# Substitutions in a minibinder against a DUF3606 protein

An arginine projected from a helix of the target, a DUF3606 domain-containing protein from a Phycisphaeraceae bacterium, and paired with two acidic side chains of a 78-residue minibinder. All structures and binding effects described here were computed, not measured.

Target sequence: MSSQPSIPTPATPEYFDYTRAAREAGISDADLRSLIRIFEGDYPDDLMLRELHVLRACNAVARGMVTIREVLNPPNSQAA

Starting binder: PIALYIGAAEYIRENGEPTLDNLEEVARFFIEQVKEDVVQASKSPEEAEEKLDRLSPKVAKEAEEFAEEIKERLKAAQ

Structure prediction before any mutation:
């Protein structure tokens, strides 16, 4: 019995596969949820842009440019 | 804010510290990095182009905001 095509799978990205990018970056599921939640606040009406930024954050962590800690709590960005 | 922080890290890694004379290049670099991530995450050039077309106005605005943030930080550090 196949899955119903009209029901999307939960927690599956629609536009950018950031779950694979997060896995490659060694980002825990809990940290990924925190990251998604932040971008839901920043981009409440644009799912594609939101997923883009989740993907880019995961890629930057995987490339060693930033740490997941810095992404979840950037120095200096929100202090002012 | 996270997006701008990541953009700065990417720019510095590839180009070194920005200056007040290359802020247009900073903005173009941001857009080019977004394009590369979209292309790599897409199954075909047609899919990437569709996504980029829909994203383009907002990414261009973010690139301008990024360059403005860099400009303000450089001026404050003088």
């Amino acid at each position: 019995m196949s899955s119903q095509p009209s029901i999307p799978t939960p927690a599956t990205p629609e536009y950018f596969d950031y779950t694979r990018a997060a896995r490659e970056a060694g980002i825990s599921d809990a940290d990924l949820r925190s990251l998604i939640r932040i971008f839901e606040g920043d981009y409440p009406d644009d799912l594609m842009l939101r997923e883009l930024h989740v993907l880019r954050a995961c890629n930057a962590v995987a490339r060693g440019m930033v740490t997941i800690r810095e992404v979840l709590n950037p120095p200096n960005s929100q202090a002012a | 804010p996270i997006a701008l922080y990541i953009g700065a890290a990417e720019y510095i890694r590839e180009n070194g510290e920005p200056t007040l004379d290359n802020l247009e290049e900073v903005a173009r670099f941001f857009i080019e990095q977004v394009k590369e991530d979209v292309v790599q995450a897409s199954k075909s050039p047609e899919e990437a182009e569709e996504k980029l077309d829909r994203l383009s106005p907002k990414v261009a605005k973010e690139a301008e905001e990024f360059a403005e943030e860099i400009k303000e930080r450089l001026k404050a550090a003088q």

That arginine, target Arg56, met Glu10 on binder helix 1 and Asp37 on helix 2. Helix 3 lay against target Tyr43, Met48 and Leu49. Each mutant was made from, and compared with, the best design so far, called the working design.

## Mutant 1

Tyr5Met + Ala9Trp + Val59Pro replaced a tyrosine hydrogen-bonded to target Glu70 and two residues with only glancing contacts. Predicted binding went down. Trp9 covered much of the tyrosine's former surface, but Met5 reached only target Pro74. The lost hydrogen bond or a proline inside helix 3 may have been responsible.

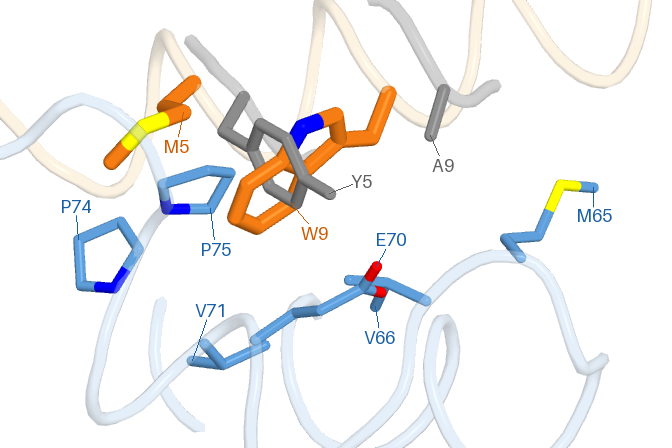
Tyr5Met and Ala9Trp near target Val66, Glu70 and Pro74, with old side chains gray, new ones orange and target residues blue. Each close-up shows one of several predicted models, with close polar atoms joined by dashes; only those that persist from model to model count as bonds in the text.

## Mutant 2

Ile2Leu + Tyr5Gln + Leu55Glu altered two contacts with target Pro74 and a leucine nestled among target Phe16, Met48, Leu49 and Leu52. Relative to the working design, it was predicted to bind worse. Gln5 made little contact, while Glu55 packed only against target Met48 and approached Asp46. A carboxylate probably suited this greasy patch and its acidic neighbor poorly.

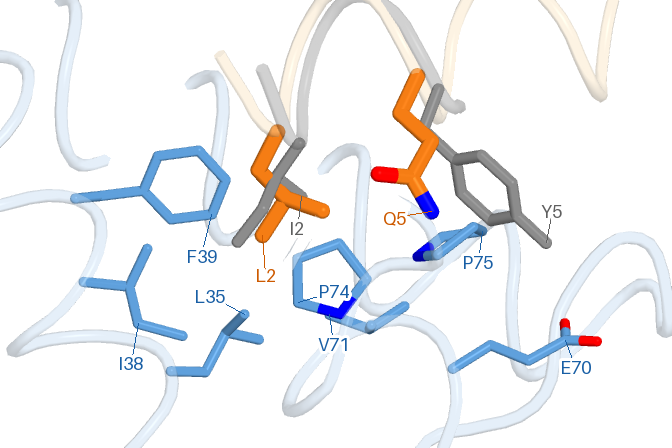
Ile2Leu and Tyr5Gln with target Phe39, Glu70 and Pro74.

## Mutant 3

Ile2Leu + Arg54Phe changed an isoleucine against target Ile38, Phe39, Val71 and Pro74, and an arginine against Met48. The pair had no appreciable effect on modelled binding. Leu2 kept all those partners except Pro74, and Phe54 still met Met48, suggesting that both supplied comparable packing.

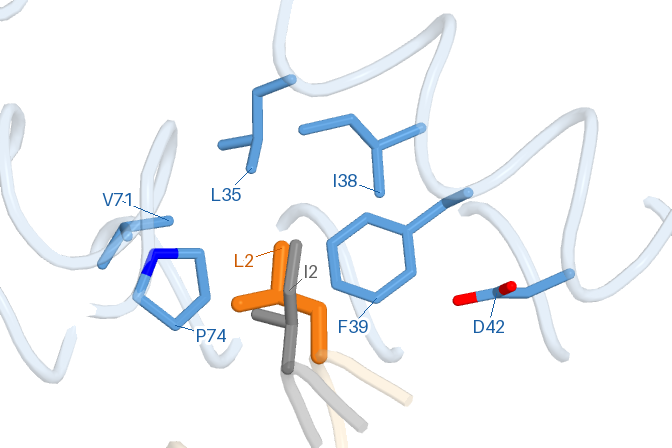
Ile2Leu among target Ile38, Phe39 and Val71.

## Mutant 4

Ala3Met + Asp37Tyr + Glu62Arg replaced an alanine against target His53, an aspartate bridging Arg56 and Arg63, and a glutamate hydrogen-bonded to Tyr43 and His53. In the prediction, this strongly disfavored complex formation. All three new side chains found packing, which apparently could not replace the lost salt bridges and hydrogen bonds.

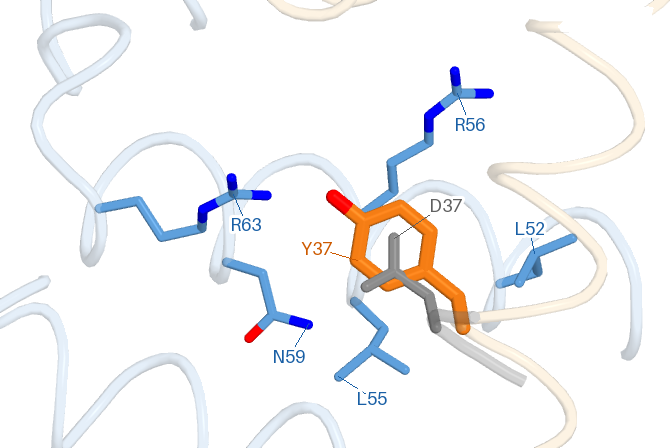
Asp37Tyr beside target Arg56, Asn59 and Arg63.

## Mutant 5

Pro1Val + Ala9Arg + Glu10Gln changed two peripheral residues and the glutamate paired with target Arg56. Computed binding moved downward. Arg9 gained a salt bridge to target Glu70, while Gln10 held Arg56 through a neutral hydrogen bond. Losing the original charge pair may have outweighed the new one.

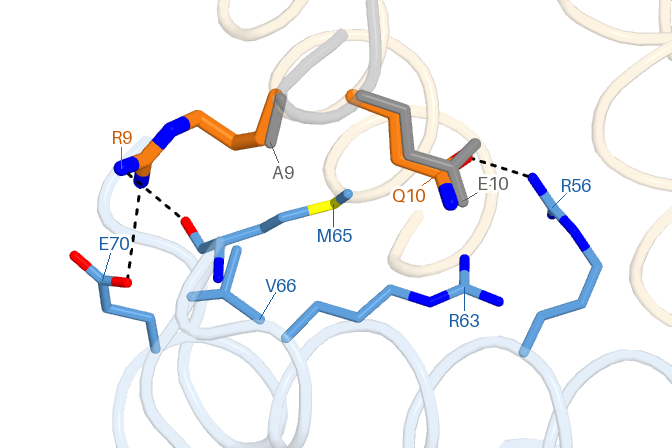
Glu10Gln and Ala9Arg with target Arg56, Met65 and Glu70.

## Mutant 6

Ile2Leu + Gln33Met changed the isoleucine beside target Phe39 and a glutamine grazing Arg56. The mutant was predicted to bind better and became the working design. Leu2 packed as in mutant 3, and Met33 only brushed target Arg56 and Arg63. Binder Arg13 gained a hydrogen bond to the target Gly64 backbone, and binder Glu14 reached target Met65, but the contacts did not clearly explain the gain.

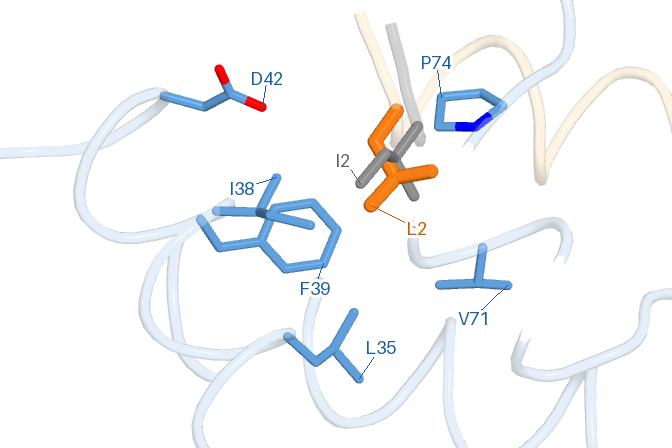
Ile2Leu with target Ile38, Phe39, Val71 and Pro74.

## Mutant 7

Tyr5His + Asp37Phe + Val38Ser altered contacts with target Glu70 and Pro75, Arg56 and Arg63, and Phe16, respectively. It greatly weakened predicted binding. Phe37 lay against both arginines but could not balance their charge, a plausible cost shared with mutant 4.

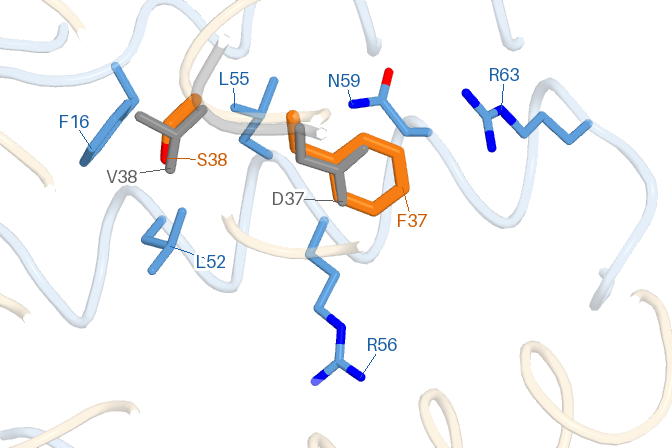
Asp37Phe and Val38Ser near target Phe16, Arg56 and Arg63.

## Mutant 8

Phe30His + Glu62Ile replaced a ring skimming target His53 and Arg56, and the glutamate bonded to Tyr43 and His53. The pair was expected to disfavor complex formation. His30 remained marginal and Ile62 touched only target Leu49, suggesting that nonpolar packing was a poor exchange for two hydrogen bonds.

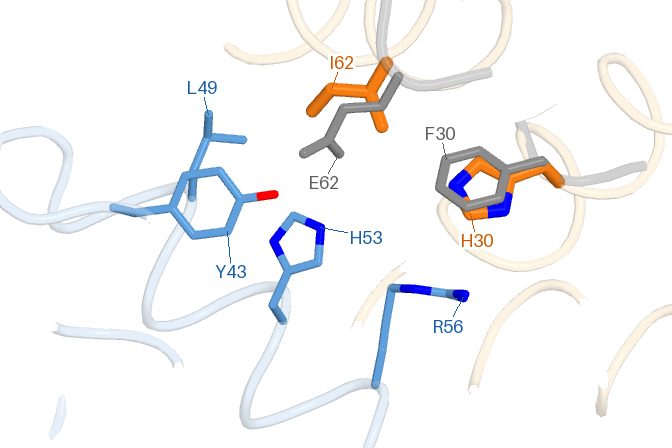
Glu62Ile and Phe30His with target Tyr43, Leu49 and His53.

## Mutant 9

Met33Gln + Glu36Arg + Glu49Lys changed a methionine brushing target Arg56 and Arg63, and two glutamates without lasting contacts. Predicted binding stayed about level, and the working design was retained. Arg36 approached the like charge of target Arg63, while Lys49 found no partner. These peripheral positions seemed tolerant, leaving the value of binder Met33 uncertain.

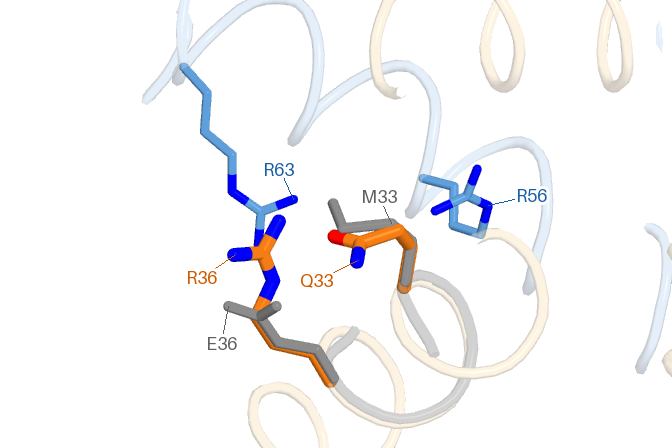
Met33Gln and Glu36Arg beside target Arg56 and Arg63.

## Mutant 10

Glu10Pro + Arg54Asn replaced an acidic partner of target Arg56 and the arginine resting on Met48. Relative to the working design, modelled binding was far worse. Asn54 kept its packing, but Pro10 touched only target Met65. Proline removed the salt bridge and, lacking a backbone amide hydrogen, may also have distorted helix 1.

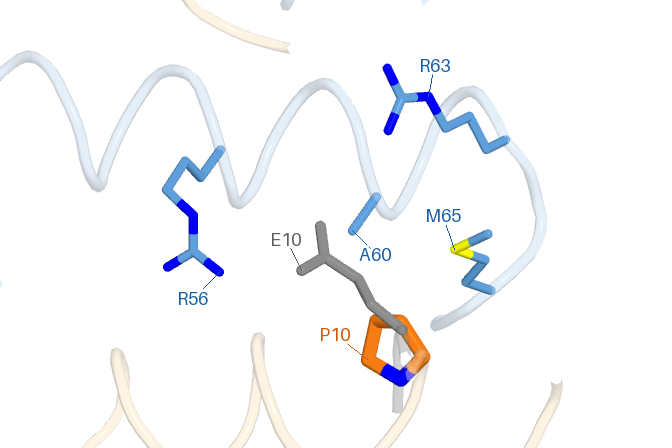
Glu10Pro near target Arg56 and Met65.

## Mutant 11

Arg13Lys + Glu36Lys + Ser56Ala changed an arginine contacting target Gly64 and Met65, and two residues without stable target partners. It improved predicted binding and became the working design. Lys13 kept Met65 but lost the Gly64 hydrogen bond, and Lys36 leaned on target Arg63 despite their like charges. These contacts offered no clear explanation, although Ala56, away from the target, might have stabilized helix 3.

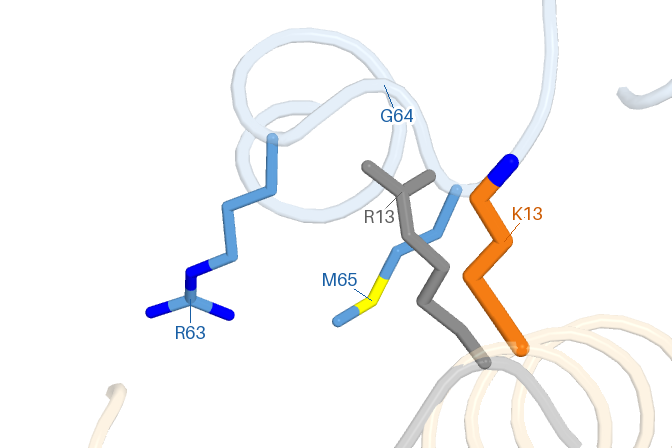
Arg13Lys beside target Gly64 and Met65.

## Mutant 12

Ala3Gly + Ala9Phe + Arg54Met changed residues lying against target His53, near Val66 and against Met48, respectively. The combination was computed to disfavor complex formation. Phe9 and Met54 packed at their sites, but Gly3 scarcely reached His53. Glycine may have cost both a small contact and helix stability.

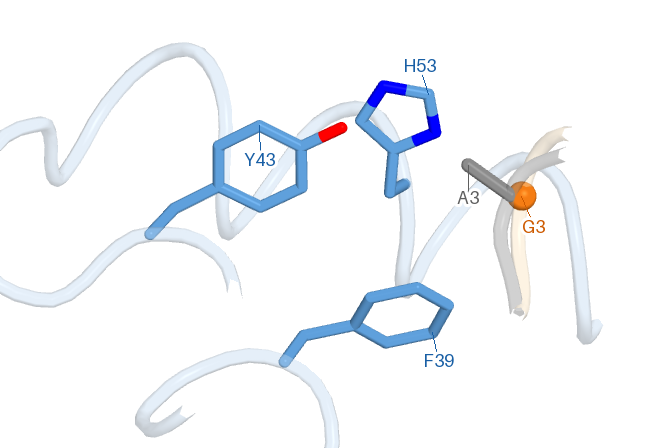
Ala3Gly with target Phe39, Tyr43 and His53.

## Mutant 13

Val34Trp + Arg54Trp + Glu62Tyr enlarged a valine against target Leu52 and Arg56, the arginine against Met48, and the glutamate bonded to Tyr43 and His53. Predicted binding fell sharply. Trp34 additionally reached target Leu49 and His53, while Tyr62 held no lasting contact. Crowding there, the missing hydrogen bonds, or both could have caused the drop.

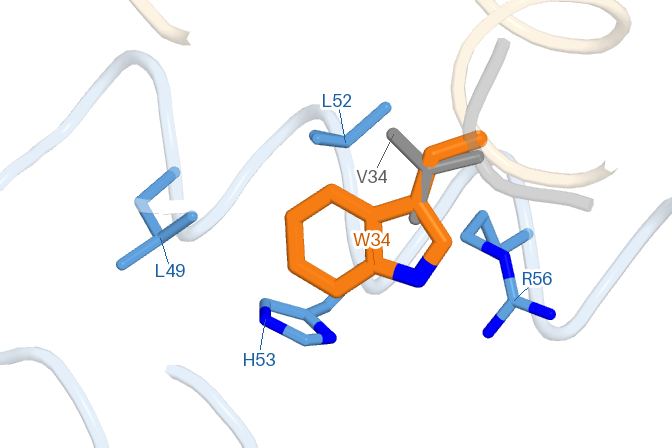
Val34Trp among target Leu49, Leu52, His53 and Arg56.

## Mutant 14

Lys13Arg + Asp37Glu + Val38Ile conservatively changed the lysine on target Met65, the aspartate linking Arg56, Asn59 and Arg63, and the valine on Phe16. It was expected to bind worse than the working design. The new isoleucine added target Leu52, but Glu37 retained only Arg56. Side-chain length therefore seemed to matter alongside charge.

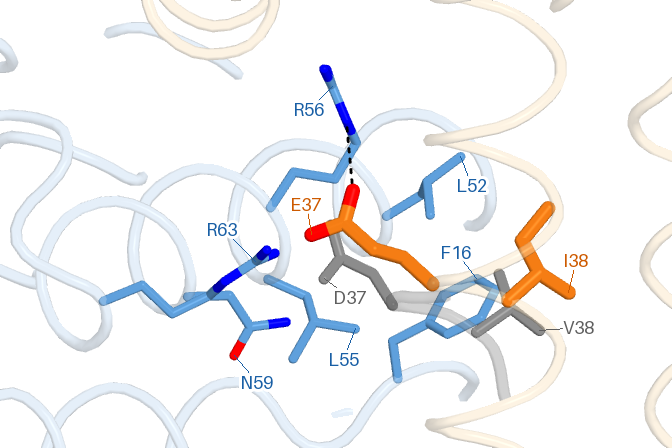
Asp37Glu and Val38Ile with target Phe16, Arg56, Asn59 and Arg63.

## Mutant 15

Glu14Ile + Arg73Glu changed a glutamate against target Met65 and an arginine outside the interface. It had essentially no effect on predicted binding and was not kept. Ile14 still met Met65, a contact that apparently needed no charge.

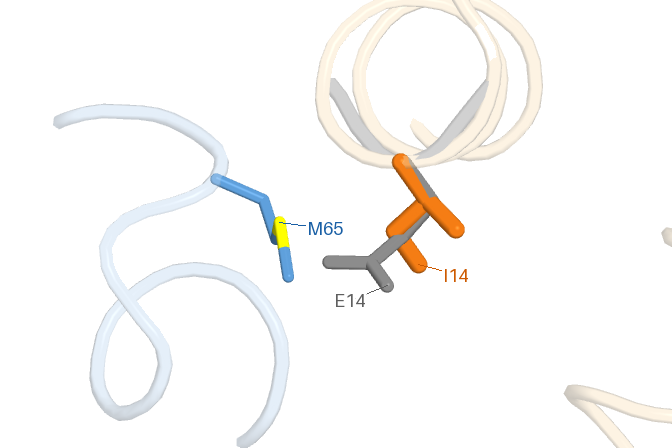
Glu14Ile beside target Met65.

## Mutant 16

Leu2Glu + Glu62Asp replaced the leucine against target Ile38, Phe39 and Val71, and the glutamate contacting Tyr43, Leu49 and His53. The pair was predicted to disfavor complex formation heavily. Glu2 brought charge to a hydrophobic patch near target Asp42, and the shorter Asp62 reached only His53. Either could have been costly.

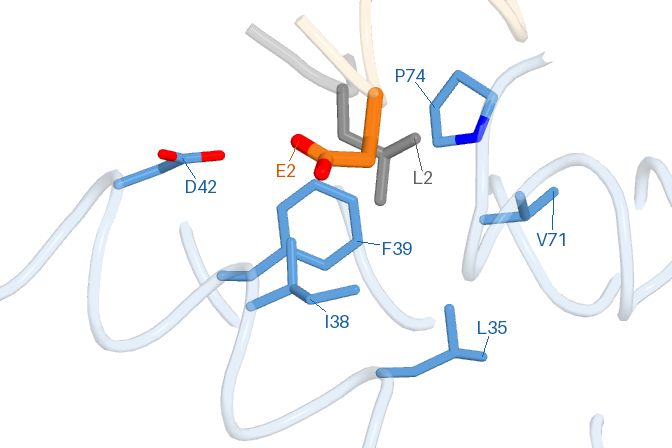
Leu2Glu near target Ile38, Phe39 and Asp42.

## Mutant 17

Leu2Ala + Lys36Glu changed that same leucine and the lysine against target Arg63. Computed binding declined. Ala2 reached only target Phe39, and Glu36 hardly met Arg63 despite their opposite charges. Reduced packing was a likely cause.

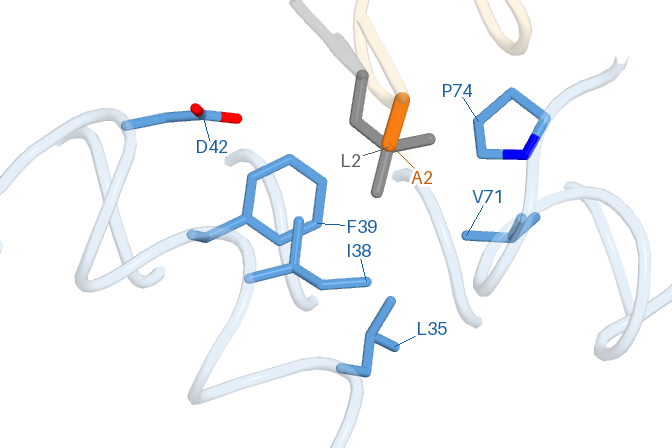
Leu2Ala with target Ile38, Phe39 and Val71.

## The final design and what the target wanted

Mutant 11 was the best design by predicted binding, carrying Ile2Leu + Arg13Lys + Gln33Met + Glu36Lys + Ser56Ala relative to the start.

Final binder: PLALYIGAAEYIKENGEPTLDNLEEVARFFIEMVKKDVVQASKSPEEAEEKLDRLAPKVAKEAEEFAEEIKERLKAAQ

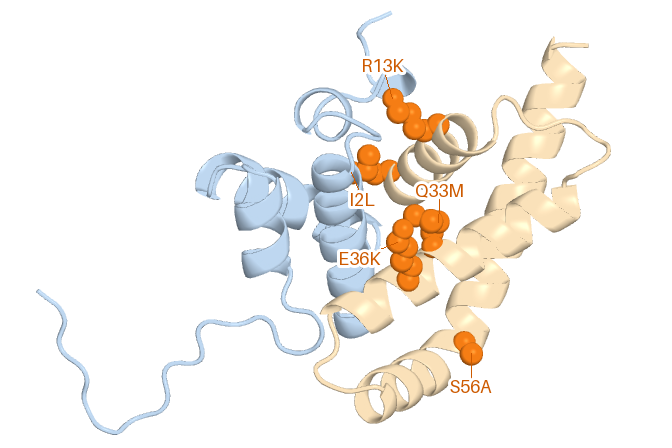
The final complex, with the target pale blue, the binder pale orange and side chains that differ from the start as orange spheres.

No substitution was tested alone, so these preferences remained inferences. The predictions favored three binder acids: Glu10 for target Arg56, the short Asp37 for Arg56, Asn59 and Arg63, and the longer Glu62 for Tyr43 and His53. They also favored hydrophobic binder residues, with leucine or isoleucine at position 2 against target Ile38, Phe39 and Val71, and leucine at 55 against target Phe16, Met48, Leu49 and Leu52.

Binder Ala3, Tyr5, Val34 and Val38 supplied further packing, while positions 14, 33, 36 and 54 appeared more permissive. Predicted binding suffered in mutants that removed or resized the three acids, put charge into the hydrophobic patches, enlarged binder Ala9, or introduced proline or glycine into a helix, even when new contacts formed.